Engineer: What is the target, and where is the site?

Analyst: It is an ABM domain-containing protein from Vibrio nereis, possibly just one domain of it. The site spans helices and neighbouring strands and loops.

Engineer: The target sequence is MVEMSSGLIKLKKGSEQAVANWKEVMSSRSDEVHDSMCAEEVHIESWFEIEVNGDTYLQWYMSADSIDKAVEIFHQSTKPIDKFHLEFLNEVAEEGVIVAKPIMNFIQ
Our starting nanobody is QVQLQESGGGLVQAGGSLRLSCAASGSSEVPDLMGWYRQAPGKQRELLASITKGGITYYADSVKDRFTISRDNAKNTVYLQINSLKPEDTAVYYCNSIDYVDWVITDDYWGQGTQVTVSS

This is the structural model for those sequences.
């Protein structure tokens, strides 16, 4: 059974350069991103930027065999790309996260 | 507010063993990830081992045959068994605990460290 997760990370004001750098690094090192997803048993990892009432958020969507396990593996990872990703998120997150409640999941 | 208290360090002869303990207090829940690091004088702090709330362990290649991490969630304590000690293992050993919500760290705490000295 495949699980899903989505949520919002509010960005600190002035994070535009950090976000641009993160997009460049993740795209240029996509083989490492895929290796990380394999270790986490994550099948889909999508990131969105959304503006709500003048504030900017990063939104994630993840599809994995187990979201809880994927999160554990990510935080325990010593892979350079995962350390970079974690450091980026902690740098730009203004407050905690807003986690969506999963409701329905249709997979072909 | 989590507080970490390390214990179990000391002076030991090469080839000996020590068991380090790290008790976490100040929270009703166990930390999501706990780890052991060490730092020798003039060196950078290095990760040795970590263990998740679910019991998944990691070991650095340099120590994986000699060190064992474990945790007792009922006591909110993590242990590091360090065997076959060598003079190069001499360092201050630190406990770390991390809590997170999904992809973002919310709390990152360090203990005061415990000295391990290995004599030849």
């Amino acid at each position: 059974m495949v699980e899903m997760s989505s949520g919002l990370i509010k960005l600190k004001k002035g994070s535009e350069q950090a976000v641009a750098n993160w997009k460049e690094v993740m795209s240029s090192r996509s083989d490492e991103v895929h290796d990380s997803m394999c270790a986490e048993e994550v099948h889909i990892e999508s990131w969105f930027e959304i503006e709500v009432n003048g504030d900017t958020y990063l939104q994630w969507y993840m599809s994995a065999d187990s979201i809880d396990k994927a999160v554990e593996i990510f935080h325990q990872s010593t892979k350079p790309i995962d350390k970079f990703h974690l450091e980026f998120l902690n740098e730009v997150a203004e407050e905690g996260v807003i986690v969506a409640k999963p409701i329905m999941n249709f997979i072909q | 507010q989590v507080q970490l208290q390390e214990s179990g360090g000391g002076l030991v002869q090469a080839g000996g063993s020590l068991r380090l303990s790290c008790a976490a207090s100040g929270s009703s829940e166990v930390p999501d990830l706990m780890g052991w690091y060490r730092q020798a004088p003039g060196k950078q702090r290095e990760l040795l081992a970590s263990i998740t709330k679910g019991g998944i362990t990691y070991y650095a290649d340099s120590v994986k045959d000699r060190f064992t991490i474990s945790r007792d969630n009922a006591k909110n304590t993590v242990y590091l068994q360090i065997n076959s000690l060598k003079p190069e293992d001499t360092a201050v050993y630190y406990c770390n605990s991390i809590d997170y919500v999904d992809w973002v760290i919310t709390d990152d705490y360090w203990g005061q460290g415990t000295q391990v000295t290995v004599s030849s």

Analyst: Numbering runs sequentially along each chain, not by an antibody scheme. All structures and binding effects here come from computation rather than experiment.

Engineer: In the binder's CDR3, Val104 touches target Ile9 and Val97. What does Val104Ile do?

Analyst: Predicted binding is stronger, making this the current lead. Isoleucine leaves Ile9, keeps Val97 and reaches Leu89, Asn90 and Gly96, probably filling the space better. Binder Trp103 also trades target Ala70 and Val71 for Glu45 and Trp47.

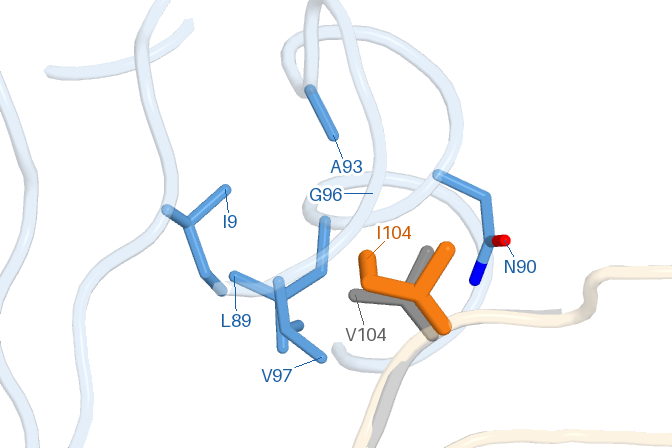
Val104Ile near target Leu89, Asn90 and Val97, with the old side chain gray, the new one orange and target residues blue. Only one of the repeated predictions is pictured each time, with dashes for its possible hydrogen bonds; the description keeps to bonds found in a majority of the models.

Engineer: Next is Gly54Ala/Tyr58Arg/Asp102Gly. On the target, Gly54 makes a backbone hydrogen bond to Glu72, Tyr58 lies against Gln76 and Thr78, and Asp102 touches Trp60.

Analyst: The candidate ranks lower. The Glu72 bond and the Thr78 and Trp60 contacts disappear, though no single replacement can be blamed.

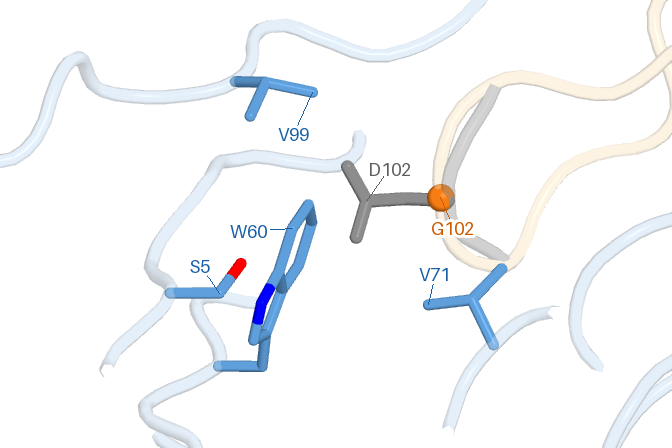
Asp102Gly with target Trp60, Val71 and Val99.

Engineer: Binder Tyr100 rests on target Val71 and His75. How about Tyr100Phe?

Analyst: It is predicted to improve binding and is carried forward. Phenylalanine keeps both contacts and adds Glu72. Dropping the hydroxyl may let the ring settle against the helix without burying a polar group.

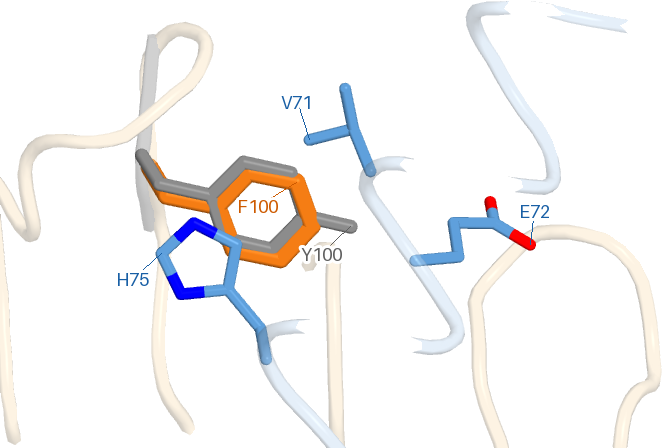
Tyr100Phe beside target Val71, Glu72 and His75.

Engineer: And Tyr58Lys/Phe100Tyr/Trp103His? Besides the contacts described for Tyr58 and Phe100, Trp103 sits among target Trp47, Trp60, Met62, Phe74 and Leu89.

Analyst: Predicted binding is far weaker. Histidine keeps only Met62 and Phe74, Lys58 loses Thr78, and Tyr100 loses Glu72. A poorly filled hydrophobic pocket is a plausible cause, but the replacements are confounded.

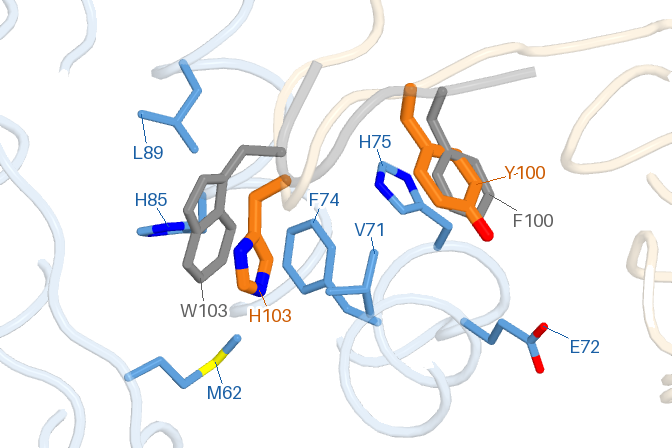
Trp103His and Phe100Tyr with target Met62, Val71, Phe74 and His75.

Engineer: Binder Asp102 touches target Trp60 and makes a backbone hydrogen bond to His75. What about Asp102Met?

Analyst: The ranking hardly moves, so the current lead stays. Methionine retains both interactions and adds Ile67 and Val71, suggesting that extra packing here is worth little.

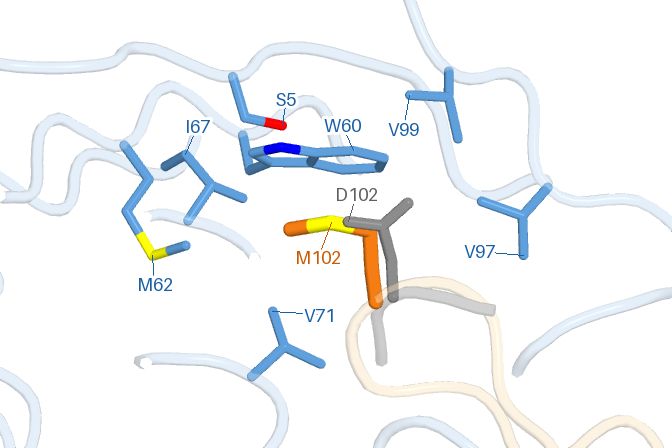
Asp102Met near target Trp60, Ile67 and Val71.

Engineer: Suppose Ile104Val, where the isoleucine meets target Leu89, Asn90, Gly96 and Val97?

Analyst: That ranks worse. Valine reaches only Ala93 and Val97, and binder Trp103 loses its backbone hydrogen bond to Asn90. Isoleucine's extra carbon seems to help seat the loop.

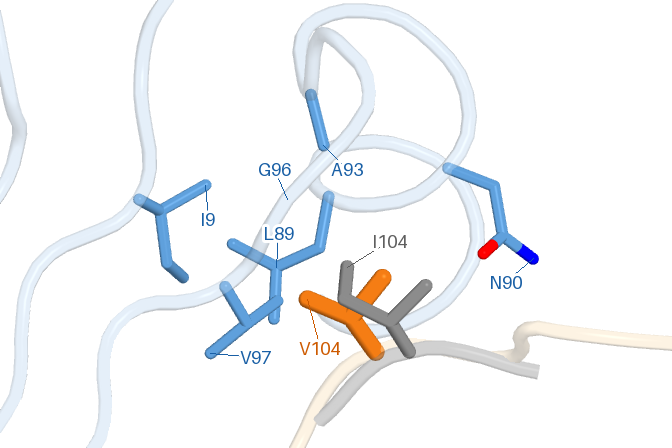
Ile104Val with target Leu89, Asn90, Ala93 and Val97.

Engineer: In CDR1, Leu33 lies against target His75 and Gln76. How does Leu33Ile fare?

Analyst: It is predicted to impair binding. Isoleucine touches the same residues, so the contacts don't explain it; branching nearer the backbone may fit less comfortably.

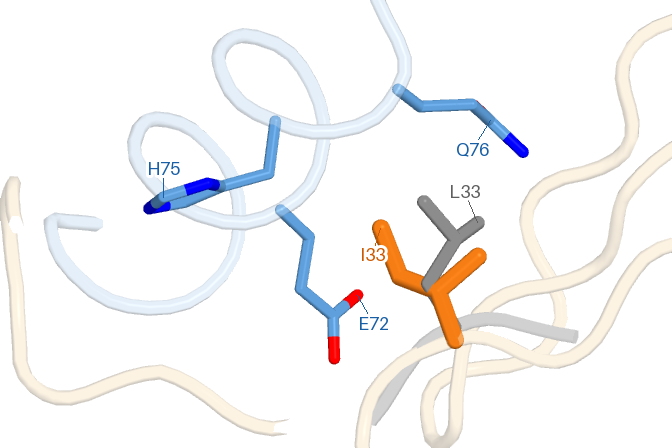
Leu33Ile beside target His75 and Gln76.

Engineer: Consider Leu33Gln/Ile56Gln/Thr57Tyr. Leu33 covers target His75 and Gln76, Ile56 in CDR2 leans on Lys69 and Ile73, and Thr57 grazes Gln76.

Analyst: This ranks far lower. Gln33 loses His75, Gln56 loses Ile73, and Tyr57 remains peripheral. Swapping hydrophobic side chains for amides probably costs packing, though their shares are unknown.

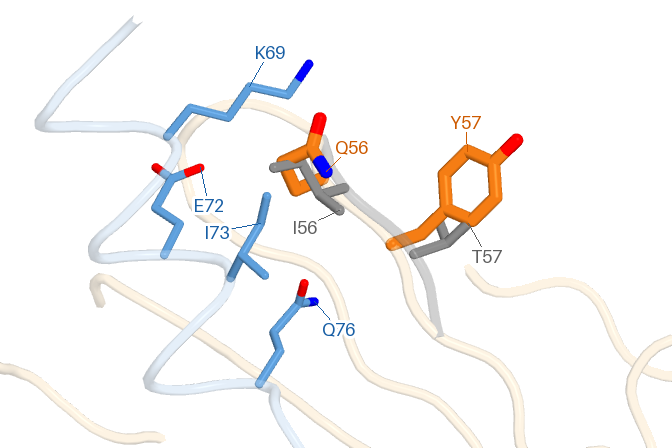
Ile56Gln and Thr57Tyr with target Lys69, Ile73 and Gln76.

Engineer: What about Trp103His alone, replacing the ring among target Trp47, Trp60, Met62 and Phe74?

Analyst: Predicted binding is much weaker, and no reliable bound arrangement emerges. The smaller, more polar ring apparently suits this hydrophobic pocket poorly.

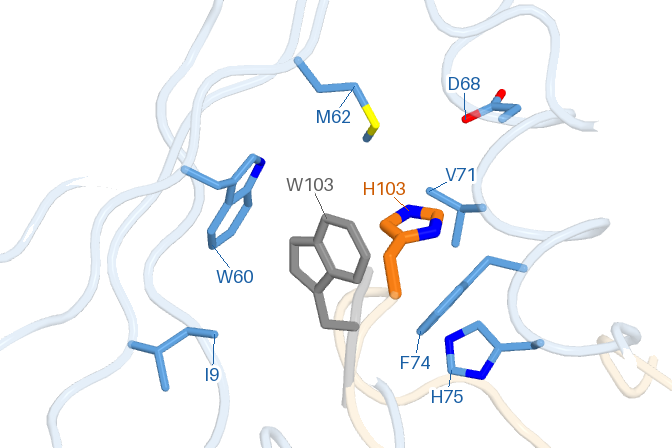
Trp103His laid onto the earlier design's pose, with target Trp60, Met62 and Phe74.

Engineer: In CDR2, Ser50 hydrogen-bonds to target Gln76. What happens with Ser50Arg?

Analyst: It ranks far worse. Arginine actually contacts Gln76 more extensively, but binder Leu33 loses its hold on that residue. Crowding or a partly buried charge may outweigh the added bonding.

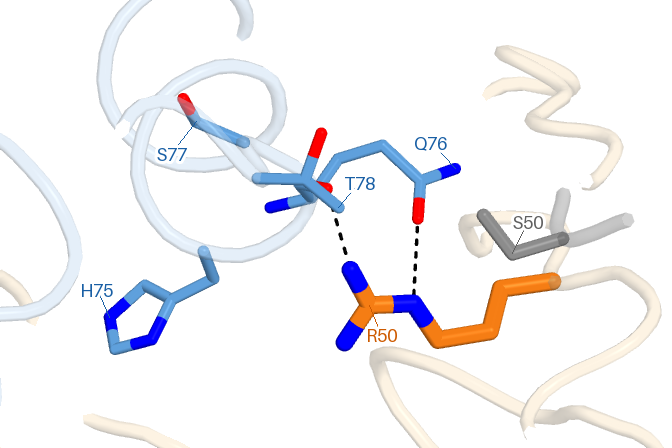
Ser50Arg near target His75, Gln76 and Thr78.

Engineer: Then Ser50Gly/Ile56Val/Tyr58Phe? These binder residues all engage target Gln76, while Ile56 also meets Lys69 and Ile73, and Tyr58 meets Thr78.

Analyst: The combination is predicted to impair binding greatly. Gly50 has no stable contact, Val56 only brushes Glu72, and Phe58 loses Thr78. Together, the smaller side chains seem to loosen CDR2's grip on the helix.

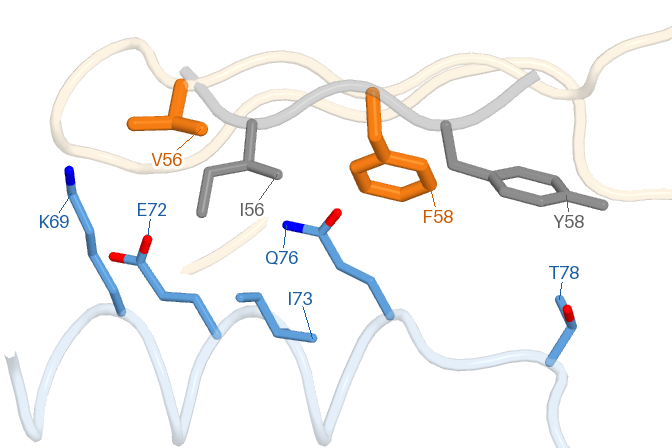
Ile56Val and Tyr58Phe with target Lys69, Ile73, Gln76 and Thr78.

Engineer: How about Asp102Gly by itself, removing the side chain beside target Trp60?

Analyst: Predicted binding is essentially unchanged, and the current lead stays. The Trp60 contact goes but the backbone bond to His75 survives. As with methionine, the side chain appears to matter little.

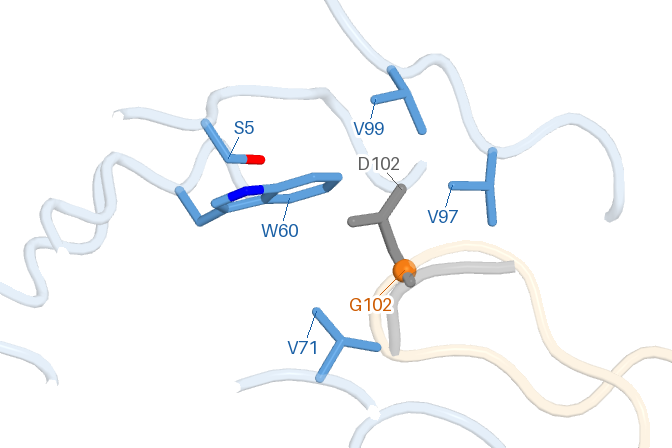
Asp102Gly with target Trp60, Val71 and Val97.

Engineer: Take Ile51Pro/Val101Glu/Asp102Gly. Ile51 skims target Gln76, Val101 touches Val97, and Asp102 touches Trp60.

Analyst: It ranks much lower. Glu101 still meets Val97, but Pro51 loses contact and binder Ser50 loses a hydrogen bond to Gln76. Since Asp102Gly alone is neutral, the likelier causes are proline distorting the backbone or glutamate's charge facing a nonpolar surface.

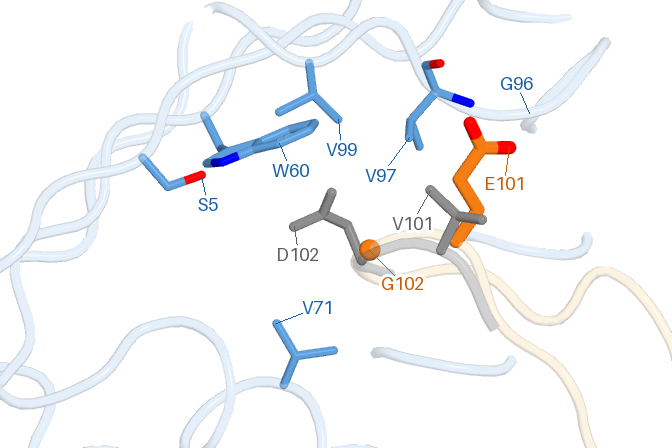
Asp102Gly and Val101Glu near target Trp60, Val97 and Val99.

Engineer: And Ile51Asn/Gly54Ala/Phe100Trp? Ile51 is at the fringe of target Gln76, Gly54 bonds to Glu72, and Phe100 covers Val71, Glu72 and His75.

Analyst: Predicted binding is weaker. All those contacts persist, so they offer no explanation, and no replacement is isolated.

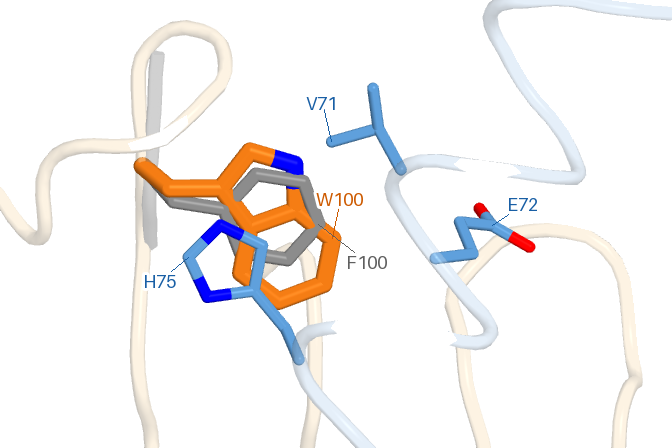
Phe100Trp beside target Val71, Glu72 and His75.

Engineer: What of Thr52Ile/Trp103Gln/Ile105Val? Thr52 hydrogen-bonds to target Glu72, Trp103 fills the pocket, and Ile105 touches Leu86 with a backbone bond to Asn90.

Analyst: That ranks far worse, with no trustworthy model of the complex. Polar glutamine in the pocket would echo the histidine result, but losing Thr52's hydroxyl or shortening Ile105 could contribute.

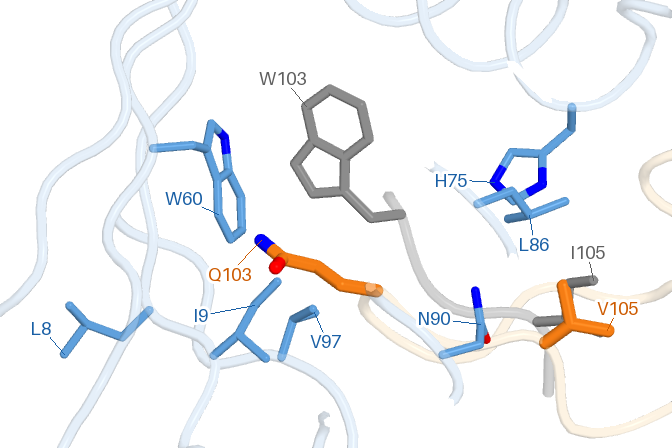
Trp103Gln and Ile105Val laid onto the earlier design's pose, with target Trp60, Leu86 and Asn90.

Engineer: Next, Ile56Asn/Thr57Asn/Ile104Tyr. Ile56 meets target Lys69 and Ile73, Thr57 is marginal, and Ile104 lies against Leu89, Asn90, Gly96 and Val97.

Analyst: Predicted binding is far weaker. Asn56 loses its packing. Tyr104 hydrogen-bonds to Gly96's backbone but leaves Leu89 and Asn90, and binder residues 103 and 105 lose their backbone bonds to Asn90. The bulky ring may displace the loop, though the CDR2 changes could matter too.

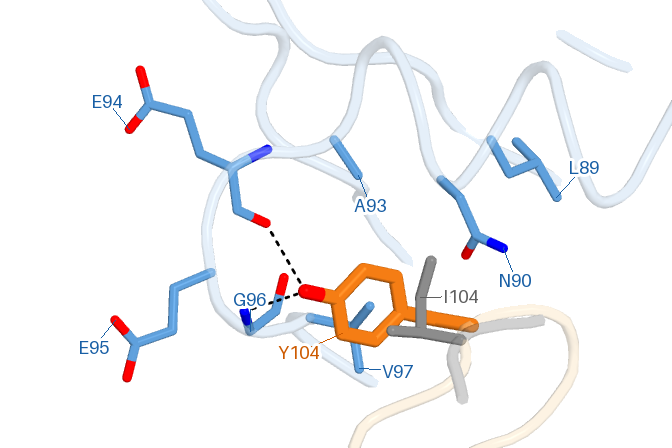
Ile104Tyr with target Leu89, Asn90, Gly96 and Val97.

Engineer: How about Pro31Ile/Asp102Met/Trp103Phe? Pro31 in CDR1 has no lasting target contact, Asp102 touches target Trp60, and Trp103 occupies the pocket.

Analyst: This ranks higher and becomes the current lead. Ile31 stays off the interface, and Met102 adds Ile67 and Val71. Phe103 keeps the pocket's hydrophobic residues and the backbone bond to Asn90, while shedding Glu45 and His85. A wholly nonpolar ring may suit the pocket, but the gain can't be assigned to one replacement.

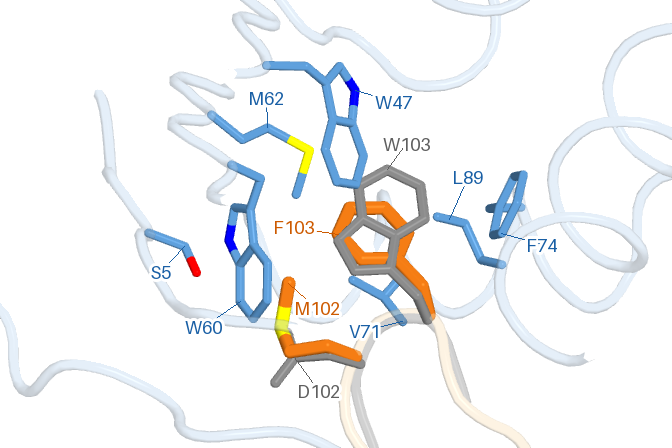
Trp103Phe and Asp102Met with target Trp47, Trp60, Met62 and Phe74.

Engineer: Which design is best overall?

Analyst: That one. It carries Pro31Ile/Tyr100Phe/Asp102Met/Trp103Phe/Val104Ile and ranks far higher than the start, with a confidently predicted interface.

Its sequence is QVQLQESGGGLVQAGGSLRLSCAASGSSEVIDLMGWYRQAPGKQRELLASITKGGITYYADSVKDRFTISRDNAKNTVYLQINSLKPEDTAVYYCNSIDFVMFIITDDYWGQGTQVTVSS

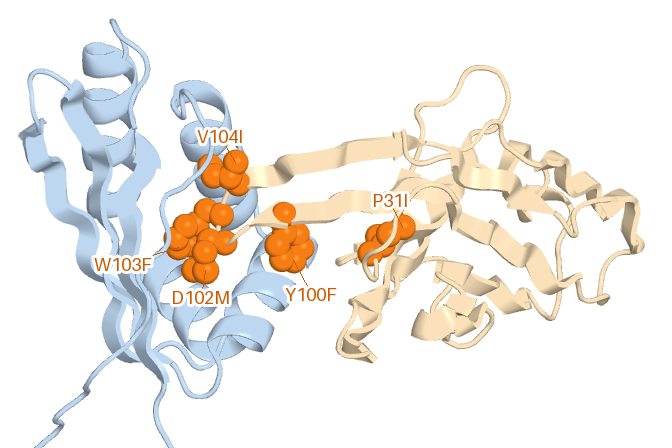
The final complex, with the target pale blue, the binder pale orange and side chains differing from the start as orange spheres.

Engineer: So what does this target want from a binder?

Analyst: In CDR3, the predictions favor a hydrophobic aromatic at 103, phenylalanine or tryptophan, in the pocket of target Trp47, Trp60, Met62, Phe74 and Leu89. They prefer phenylalanine to tyrosine at 100 and isoleucine to valine at 104, with the loop's backbone bonds to target His75 and Asn90 intact. Position 102 tolerates aspartate, glycine or methionine.

Around target Glu72 and Gln76, they favor binder Leu33 and a small hydrogen-bonding Ser50. Keeping Thr52, Gly54, Ile56 and Tyr58 also looks prudent, although these change only in combinations. They argue against histidine at 103, arginine at 50 and, less certainly, polar side chains at 33, 56 or 101 and bulk at 104.